# A nanobody interface with 2-phospho-L-lactate guanylyltransferase

The target is bacterial 2-phospho-L-lactate guanylyltransferase: MQATSFTYDPGTRSGSVLLDDGTPVDFDAPAFDAGGLRLLRPGQRVRIETEGEGASLRITLVTLQTL

The starting nanobody, numbered sequentially along its chain, is: QVQLVESGGGSVQAGGSLRLSCAASGNISNIAILGWFRQAPGKEREGVAALFLRRDSTYYADSVKGRFTVSLDNAKNTVYLQMNSLKPEDTALYYCAAFAVYYDSGGSLRPVPVYWGQGTQVTVSA

Structure prediction before any mutation:
């Protein structure tokens, strides 16, 4: 699944992304660390892995959208 | 095609207040988020405060909660950032940002690049 980075706090290694419809979804440090990135900047296209649906949607991995 | 023009930056002593304005123009019907980011020298650009226009909610960075307020004047298509109790750590170039979506010709939602203003400098002296 693709998304757009919205916020990232390097102190907590957590933040949020926007789904393509503009819906914000938070991610935690384990999800960020699983993607192997050093940081995220606002507006970057990311690939996310998720579990659940709708209100239960949870991000399990965030990484940059690659080549 | 969205144009964002910031104003209201300047120099102020610690404890002071400033209000930033960002006038949005162009094709603004598909903006989902309108708000403020900042970049201090030697740091990455960070989110400060934003309005989720398709939801009834706001974002505030922990470092500004209780001191900064983001608001919108729909009649003027202008987002404001009221900054109170300013600290030297708030010194940065402040950018207005718009995150938008499109429906493509097939009816799918597509993200657009984030629209940024040119930035307005805020300097807080001790």
């Amino acid at each position: 699944m693709q998304a757009t980075s919205f916020t990232y706090d390097p102190g907590t290694r957590s933040g949020s992304v926007l789904l393509d419809d503009g819906t914000p979804v938070d991610f935690d440090a384990p999800a960020f660390d699983a993607g192997g990135l050093r940081l995220l900047r606002p507006g970057q296209r990311v690939r996310i892995e998720t579990e659940g649906e709708g209100a239960s949607l949870r991000i399990t991995l965030v990484t940059l959208q690659t080549l | 095609q969205v144009q964002l023009v910031e104003s209201g930056g300047g120099s102020v002593q610690a404890g002071g207040s400033l209000r930033l304005s960002c006038a949005a123009s162009g094709n603004i019907s598909n903006i989902a988020i309108l708000g403020w980011f900042r970049q201090a020298p030697g740091k990455e650009r960070e989110g400060v405060a934003a309005l989720f226009l398709r939801r009834d909610s706001t974002y505030y960075a922990d470092s500004v909660k209780g001191r900064f307020t983001v608001s919108l004047d729909n009649a003027k298509n202008t987002v404001y950032l009221q900054m109170n109790s300013l600290k030297p750590e708030d010194t940065a170039l402040y950018y207005c940002a718009a995150f938008a979506v499109y429906y493509d010709s097939g009816g799918s939602l597509r993200p657009v690049p984030v629209y940024w203003g040119q930035g307005t400098q805020v300097t807080v002296s001790a």

All structures and changes in binding described here are computed predictions, not measurements.

## CDR2 and the target's Phe6

Trial 1 makes the mutation F52V in the starting design, which serves as the reference. The binder's Phe52, in CDR2, rests against target Phe6 and Pro24. Predicted affinity falls sharply. No reliable binding arrangement emerges, probably because a short, branched valine cannot span the surface that the ring covers.

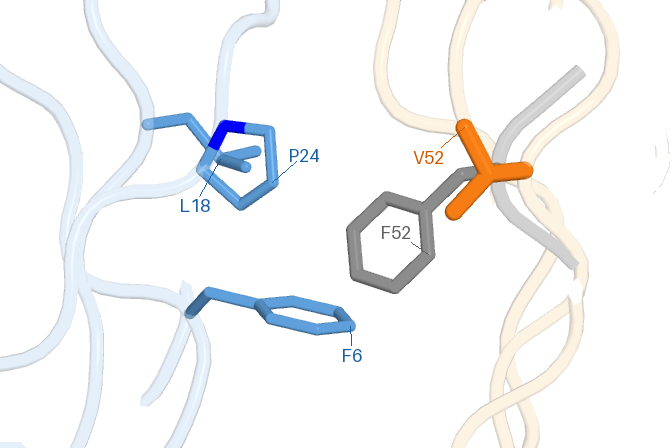
F52V is overlaid on the reference pose, with the old side chain in gray, the new one in orange, and target Phe6, Leu18 and Pro24 in blue. In every panel, a dashed line is a polar contact in that particular model; the text goes by what most predictions agree on, which may be fewer bonds.

Trial 2, Y59F, removes the hydroxyl from CDR2's Tyr59, which lies against target Phe6 and Thr7. Predicted binding is essentially unchanged, and the reference keeps its tyrosine. Phenylalanine makes the same contacts, suggesting that the ring matters more here than the hydroxyl.

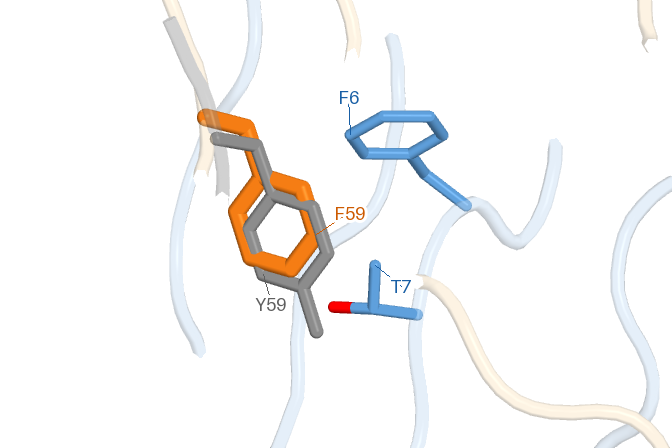
Y59F is shown beside target Phe6 and Thr7.

Trial 3, A50V, enlarges CDR2's Ala50, whose methyl group meets target Phe6. Predicted binding is weaker. Valine touches both Phe6 and Leu18 of the target, but the nanobody sits differently. The added bulk may force this shift, so an extra contact need not mean a better fit.

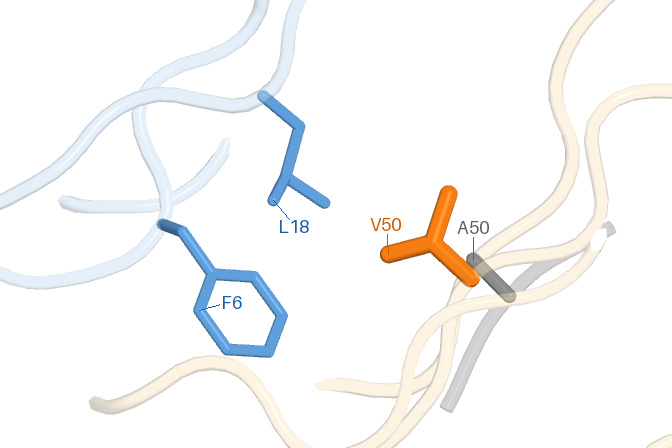
A50V is shown near target Phe6 and Leu18, with the reference binder overlaid on the variant's pose.

## Around the target's Asp20–Asp21 loop

Trial 4, P111L, replaces a CDR3 proline that touches target Asp20 and Arg45. Predicted affinity rises, and this variant becomes the reference. Leu111 keeps the contact with Asp20 and trades Arg45 for target Thr4 and Leu18. Elsewhere in the binder, Ile33 gains target Gly22 and Phe52 gains target Leu18, while Phe99 loses target Thr4. The longer nonpolar side chain plausibly helps bury the hydrophobic surface around Leu18.

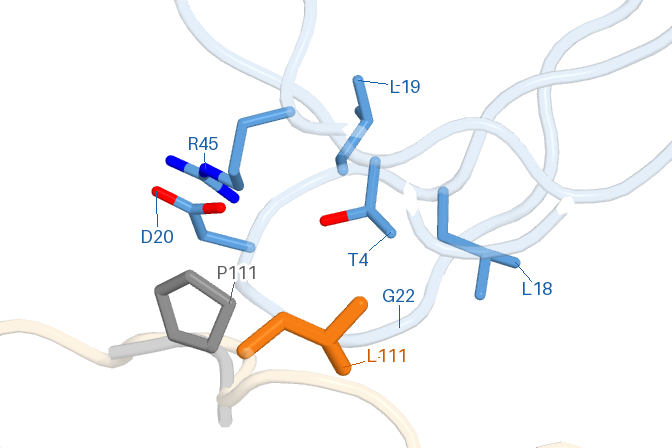
P111L is shown among target Thr4, Leu18, Asp20 and Arg45.

Trial 5, R54G, removes a CDR2 side chain that only grazes target Asp21. Predicted affinity falls. Gly54 makes no lasting contact; the binder's Arg55 gains a hydrogen bond to target Thr23, and its Ile33 loses target Gly22. Arginine may offer electrostatic attraction to the acidic loop without packing closely, or glycine may leave CDR2 too flexible.

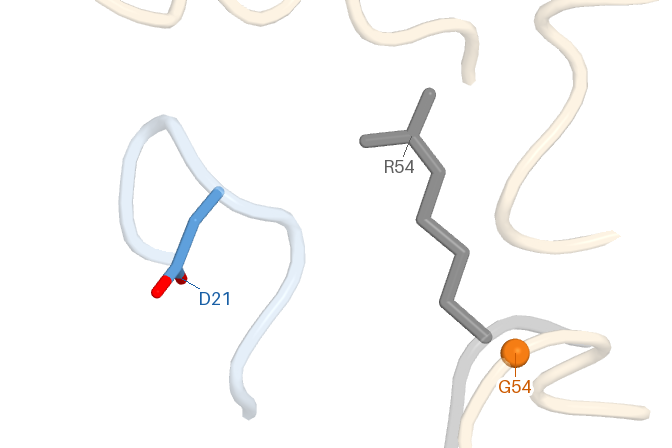
R54G is shown beside target Asp21.

Trial 6 combines F52M + R55Y + V101L. In the reference, Phe52 covers target Phe6, Leu18 and Pro24, Arg55 lies along target Thr23 and Pro24, and CDR3's Val101 meets target Asp21. Predicted binding is much weaker. Met52 retains only Phe6, Tyr55 hydrogen-bonds to Thr23 but leaves Pro24, and Leu101 still meets Asp21. The binder's Phe99 regains target Thr4, while Ile33 loses target Gly22. Reduced packing over Leu18 and Pro24 is a likely cost, although the mutations' effects cannot be separated.

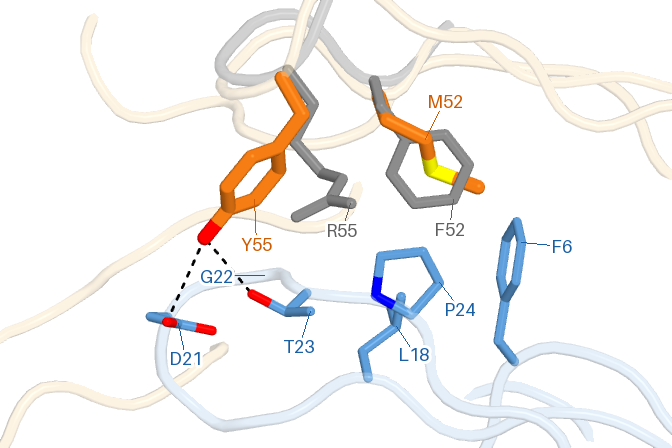
R55Y and F52M are shown with target Phe6, Leu18, Thr23 and Pro24.

## The strand surface around the target's Phe6 and Leu18

Trial 7, F52G + R54Y + Y59F, changes CDR2 where Phe52 meets target Phe6, Leu18 and Pro24, Arg54 brushes target Asp21, and Tyr59 meets target Phe6 and Thr7. Predicted affinity drops steeply, and the binder cannot be placed with confidence. Since Y59F alone is neutral in the starting design and F52V is very costly, loss of the Phe52 ring is the leading suspect. R54Y may also contribute.

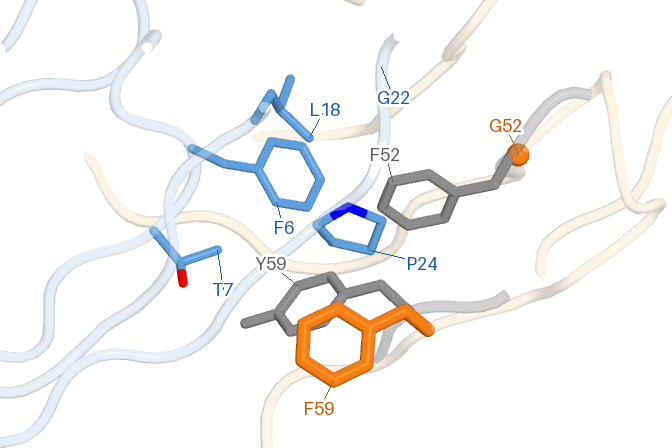
Y59F and F52G are overlaid on the reference pose near target Phe6, Thr7, Leu18 and Pro24.

Trial 8, F99Q + V101K + L109Y, alters CDR3. Its Phe99 sits against target Phe6 and Leu18, while Val101 and Leu109 both touch target Asp21. The result is far weaker predicted binding, with no dependable model of the complex. A polar glutamine is probably a poor substitute for a ring on this hydrophobic patch. Any attraction between Lys101 and Asp21 fails to rescue the combination.

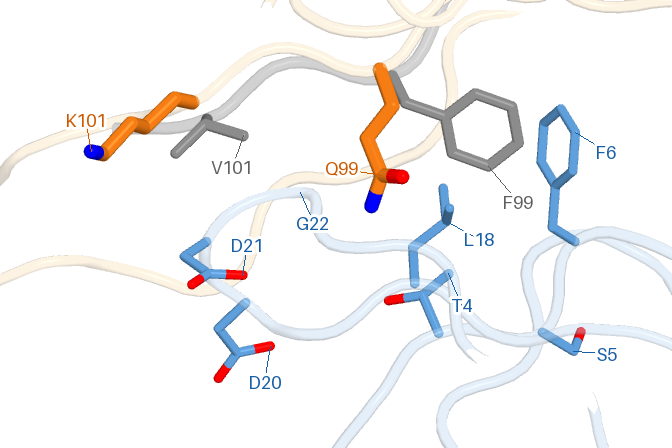
F99Q and V101K are shown with target Phe6, Leu18, Asp20 and Asp21.

Trial 9 is R55E + F99Y + L111P. Beforehand, Arg55 touches target Thr23 and Pro24, Phe99 touches target Phe6 and Leu18, and Leu111 touches target Thr4, Leu18 and Asp20. Predicted affinity falls greatly. The binder takes a different pose, with Glu55 at target Pro42 and Pro111 at target Phe6. Tyr99 keeps the old ring's partners and hydrogen-bonds to the backbone of target Gly22. The charge reversal or the added hydroxyl may favor this rearrangement, but neither is tested alone.

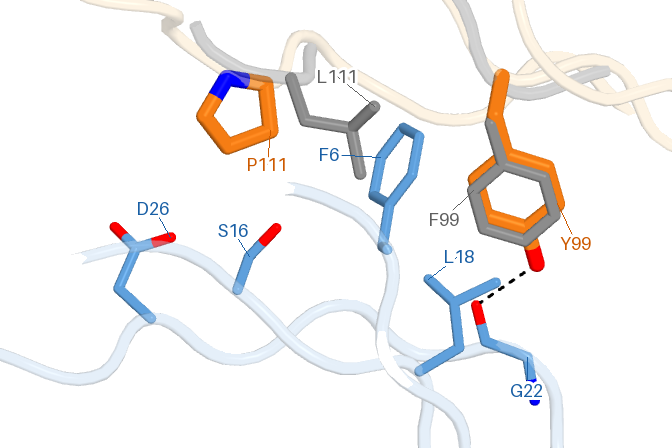
F99Y and L111P are shown near target Phe6, Leu18 and Gly22, with the reference binder overlaid on the variant's pose.

Trial 10 introduces A50K + Y59R + L111F. In the reference, Ala50 only skims target Phe6, Tyr59 contacts Phe6 and Thr7, and Leu111 fits against target Thr4, Leu18 and Asp20. Predicted binding weakens greatly, and no convincing pose is found. Since even valine is unfavorable at position 50, a long, charged lysine may well not fit. The other mutations could add to the loss.

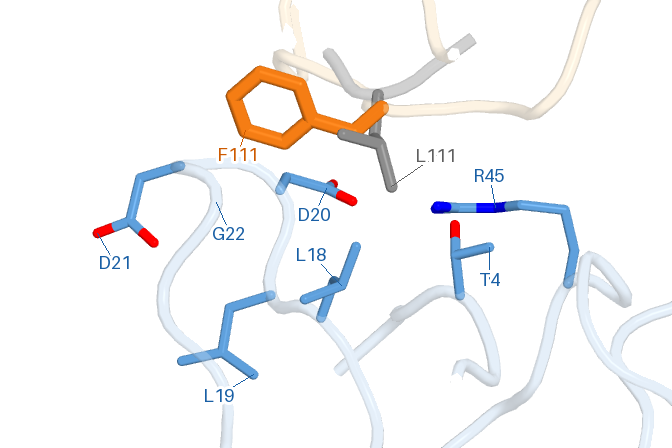
L111F is shown among target Thr4, Leu18, Asp20 and Arg45.

Trial 11 makes I33N + R55D + L111E. CDR1's Ile33 contacts target Phe6, Leu18 and Gly22; Arg55 meets target Thr23 and Pro24; and Leu111 meets target Thr4, Leu18 and Asp20. There is a large fall in predicted affinity, and the new contacts cannot be assigned reliably. Together the mutations remove nonpolar surface and add negative charge, which the target's Asp20 and Asp21 probably repel.

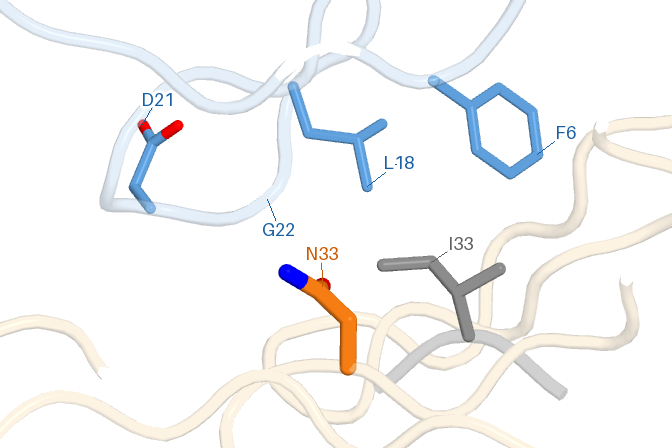
I33N is shown with target Phe6, Leu18, Asp21 and Gly22.

Trial 12, F52Y + R55F + Y59T, returns to CDR2, where Phe52 lies on target Phe6, Leu18 and Pro24, Arg55 on target Thr23 and Pro24, and Tyr59 on target Phe6 and Thr7. Predicted binding is far weaker, and the binder's placement is uncertain. Threonine removes a ring beside Phe6, and the hydroxyl of Tyr52 may be hard to bury. A new ring at position 55 evidently does not compensate.

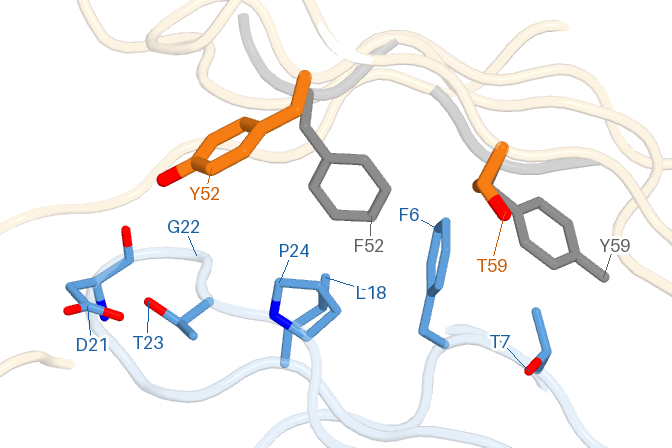
F52Y and Y59T are overlaid on the reference pose near target Phe6, Thr7, Leu18 and Pro24.

Trial 13 combines I33V + F99W + L111R. The binder's Ile33 and Phe99 share target Phe6 and Leu18, with Ile33 also reaching Gly22, while Leu111 touches target Thr4, Leu18 and Asp20. Predicted affinity falls. Val33 loses Gly22, Arg111 finds no stable partner, and the binder's Leu109 leaves target Asp21. Trp99 keeps the old contacts and adds target Pro42 and a hydrogen bond to the backbone of target Ser5. The lost packing seems to outweigh these gains, leaving the value of tryptophan alone unknown.

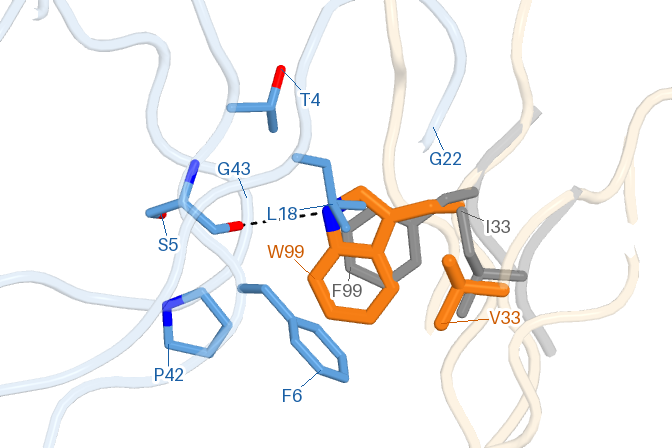
F99W and I33V are shown with target Ser5, Phe6, Leu18, Gly22 and Pro42.

Trial 14, Y59L, puts an aliphatic side chain in place of the ring that meets target Phe6 and Thr7. Predicted affinity falls sharply, and no well-defined complex results. Because phenylalanine is tolerated here and leucine is not, the position appears to need the reach and flat face of a ring as well as hydrophobicity.

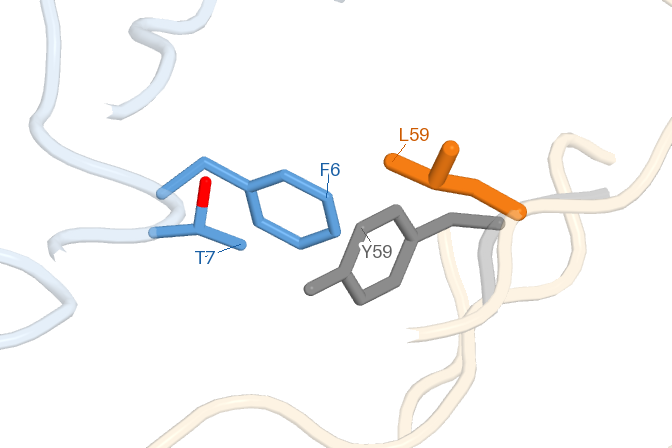
Y59L is overlaid on the reference pose beside target Phe6 and Thr7.

Trial 15, I33F, places a ring where the binder's Ile33 meets target Phe6, Leu18 and Gly22. Much weaker predicted binding follows, without a trustworthy pose. The binder's Phe52 and Phe99 already gather on the same patch, so there may be no room for another ring.

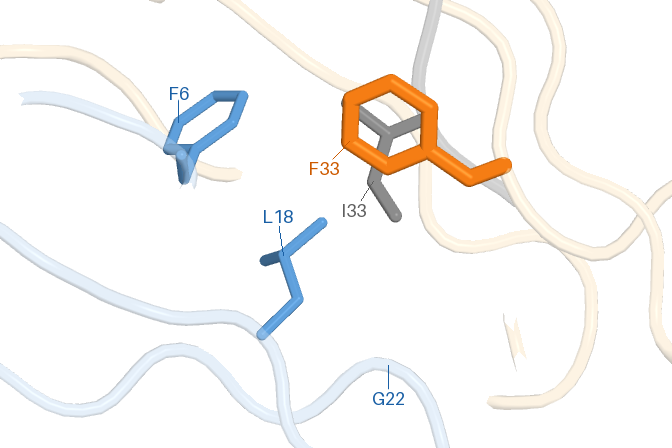
I33F is shown beside target Phe6, Leu18 and Gly22.

## CDR3 beside the target's Leu18 and Asp20

Trial 16, L111N, substitutes a polar residue of similar size for the leucine touching target Thr4, Leu18 and Asp20. Predicted binding is much weaker. Asn111 has no persistent contact, and the rest of CDR3 changes partners. Its Tyr103 hydrogen-bonds to the backbone of target Asp20, Leu109 moves from target Asp21 to Asp20, and Val112 meets target Arg45. The binder's Val101 and Ile33 lose target Asp21 and Gly22, respectively. An amide probably cannot replace the nonpolar packing against Leu18.

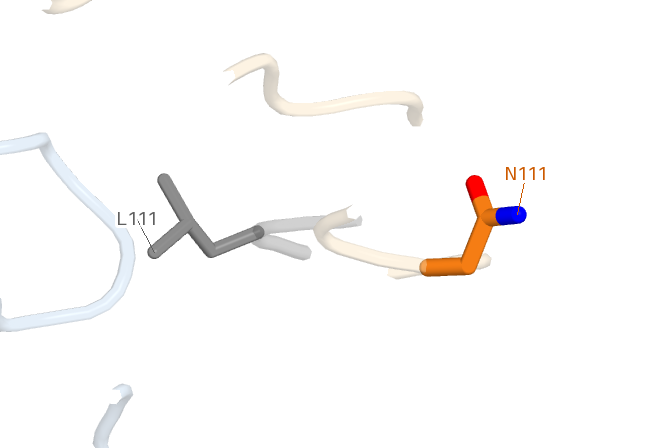
L111N is shown with the reference binder overlaid on the variant's pose.

Trial 17, L111T, shortens the same side chain facing target Thr4, Leu18 and Asp20. Predicted affinity falls, though less than with asparagine. Thr111 does not stay in contact with the target, and the binder's Leu109 loses target Asp21. Threonine is probably too short and polar to fill leucine's place.

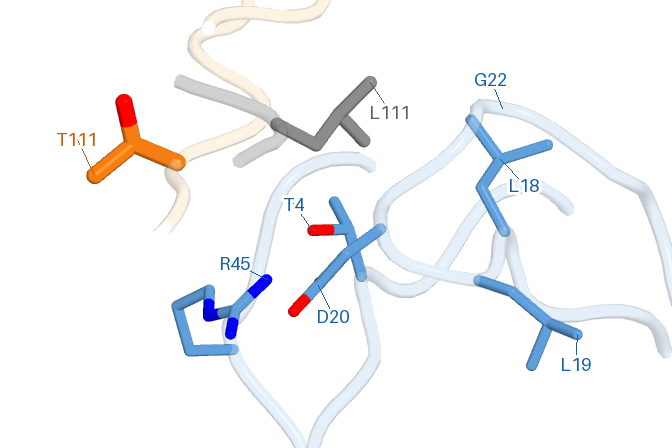
L111T is shown among target Thr4, Leu18, Asp20 and Arg45.

Trial 18 makes I28T + L111P + P113S. Neither CDR1's Ile28 nor CDR3's Pro113 consistently touches the target, whereas Leu111 meets target Thr4, Leu18 and Asp20. Predicted binding is stronger, and the variant becomes the reference. Thr28 and Ser113 likewise lack stable contacts, and Pro111 returns to target Arg45. The binder's Val112 now covers target Leu18 and Asp20, and Leu109 also gains Asp20, while Ile33 loses target Gly22 and Phe52 loses Leu18. Removing Pro113 may free the loop so that Val112 takes over leucine's role, but no single mutation can be credited.

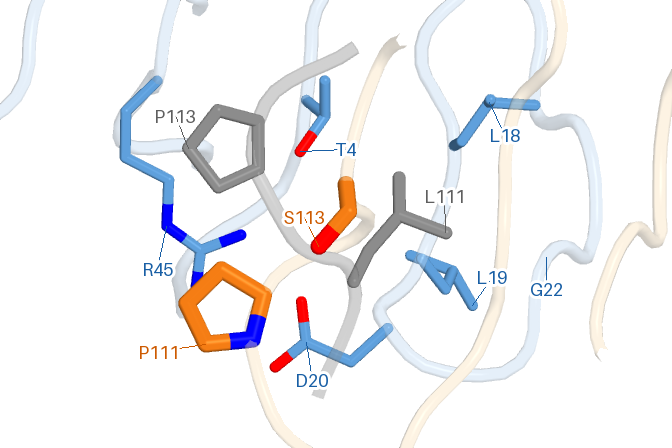
L111P and P113S are shown with target Thr4, Leu18, Asp20 and Arg45.

## The interface as a whole

The best design comes from trial 18: QVQLVESGGGSVQAGGSLRLSCAASGNTSNIAILGWFRQAPGKEREGVAALFLRRDSTYYADSVKGRFTVSLDNAKNTVYLQMNSLKPEDTALYYCAAFAVYYDSGGSLRPVSVYWGQGTQVTVSA

With proline restored at position 111, it differs from the start only by I28T + P113S. Its predicted binding is far stronger than that of the start, and its interface is modelled with confidence.

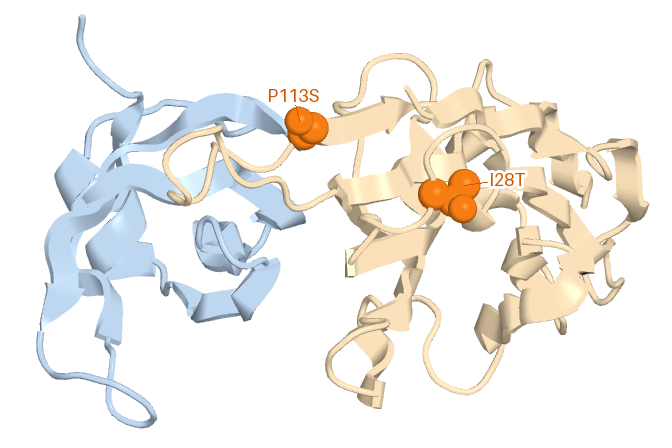
The final complex is shown with the target in pale blue, the binder in pale orange, and the side chains changed by I28T + P113S as orange spheres.

The predictions favor a binder that surrounds the target's Phe6 and Leu18 with closely fitted nonpolar side chains. On the binder, this means isoleucine at 33, a small alanine at 50, phenylalanine at 52, and tyrosine or phenylalanine at 59. Phe99 also lies on this patch, although its replacements are tested only in combinations. The unvaried framework adds to the interface: Phe37 meets target Phe6 and Pro42, the binder's Arg45 and Trp116 also meet Pro42, and Glu44 touches target Leu39 and forms a salt bridge with target Arg41.

At the edge of the patch, the predictions favor keeping the binder's Arg54 and, less certainly, Arg55, with Val101 and Leu109 against the target's acidic loop. They also favor a nonpolar CDR3 side chain across target Leu18 and Asp20, supplied by either Leu111 or Val112. They disfavor removing the rings at binder positions 52 and 59, adding bulk at 33 or 50, and placing polar side chains at 111.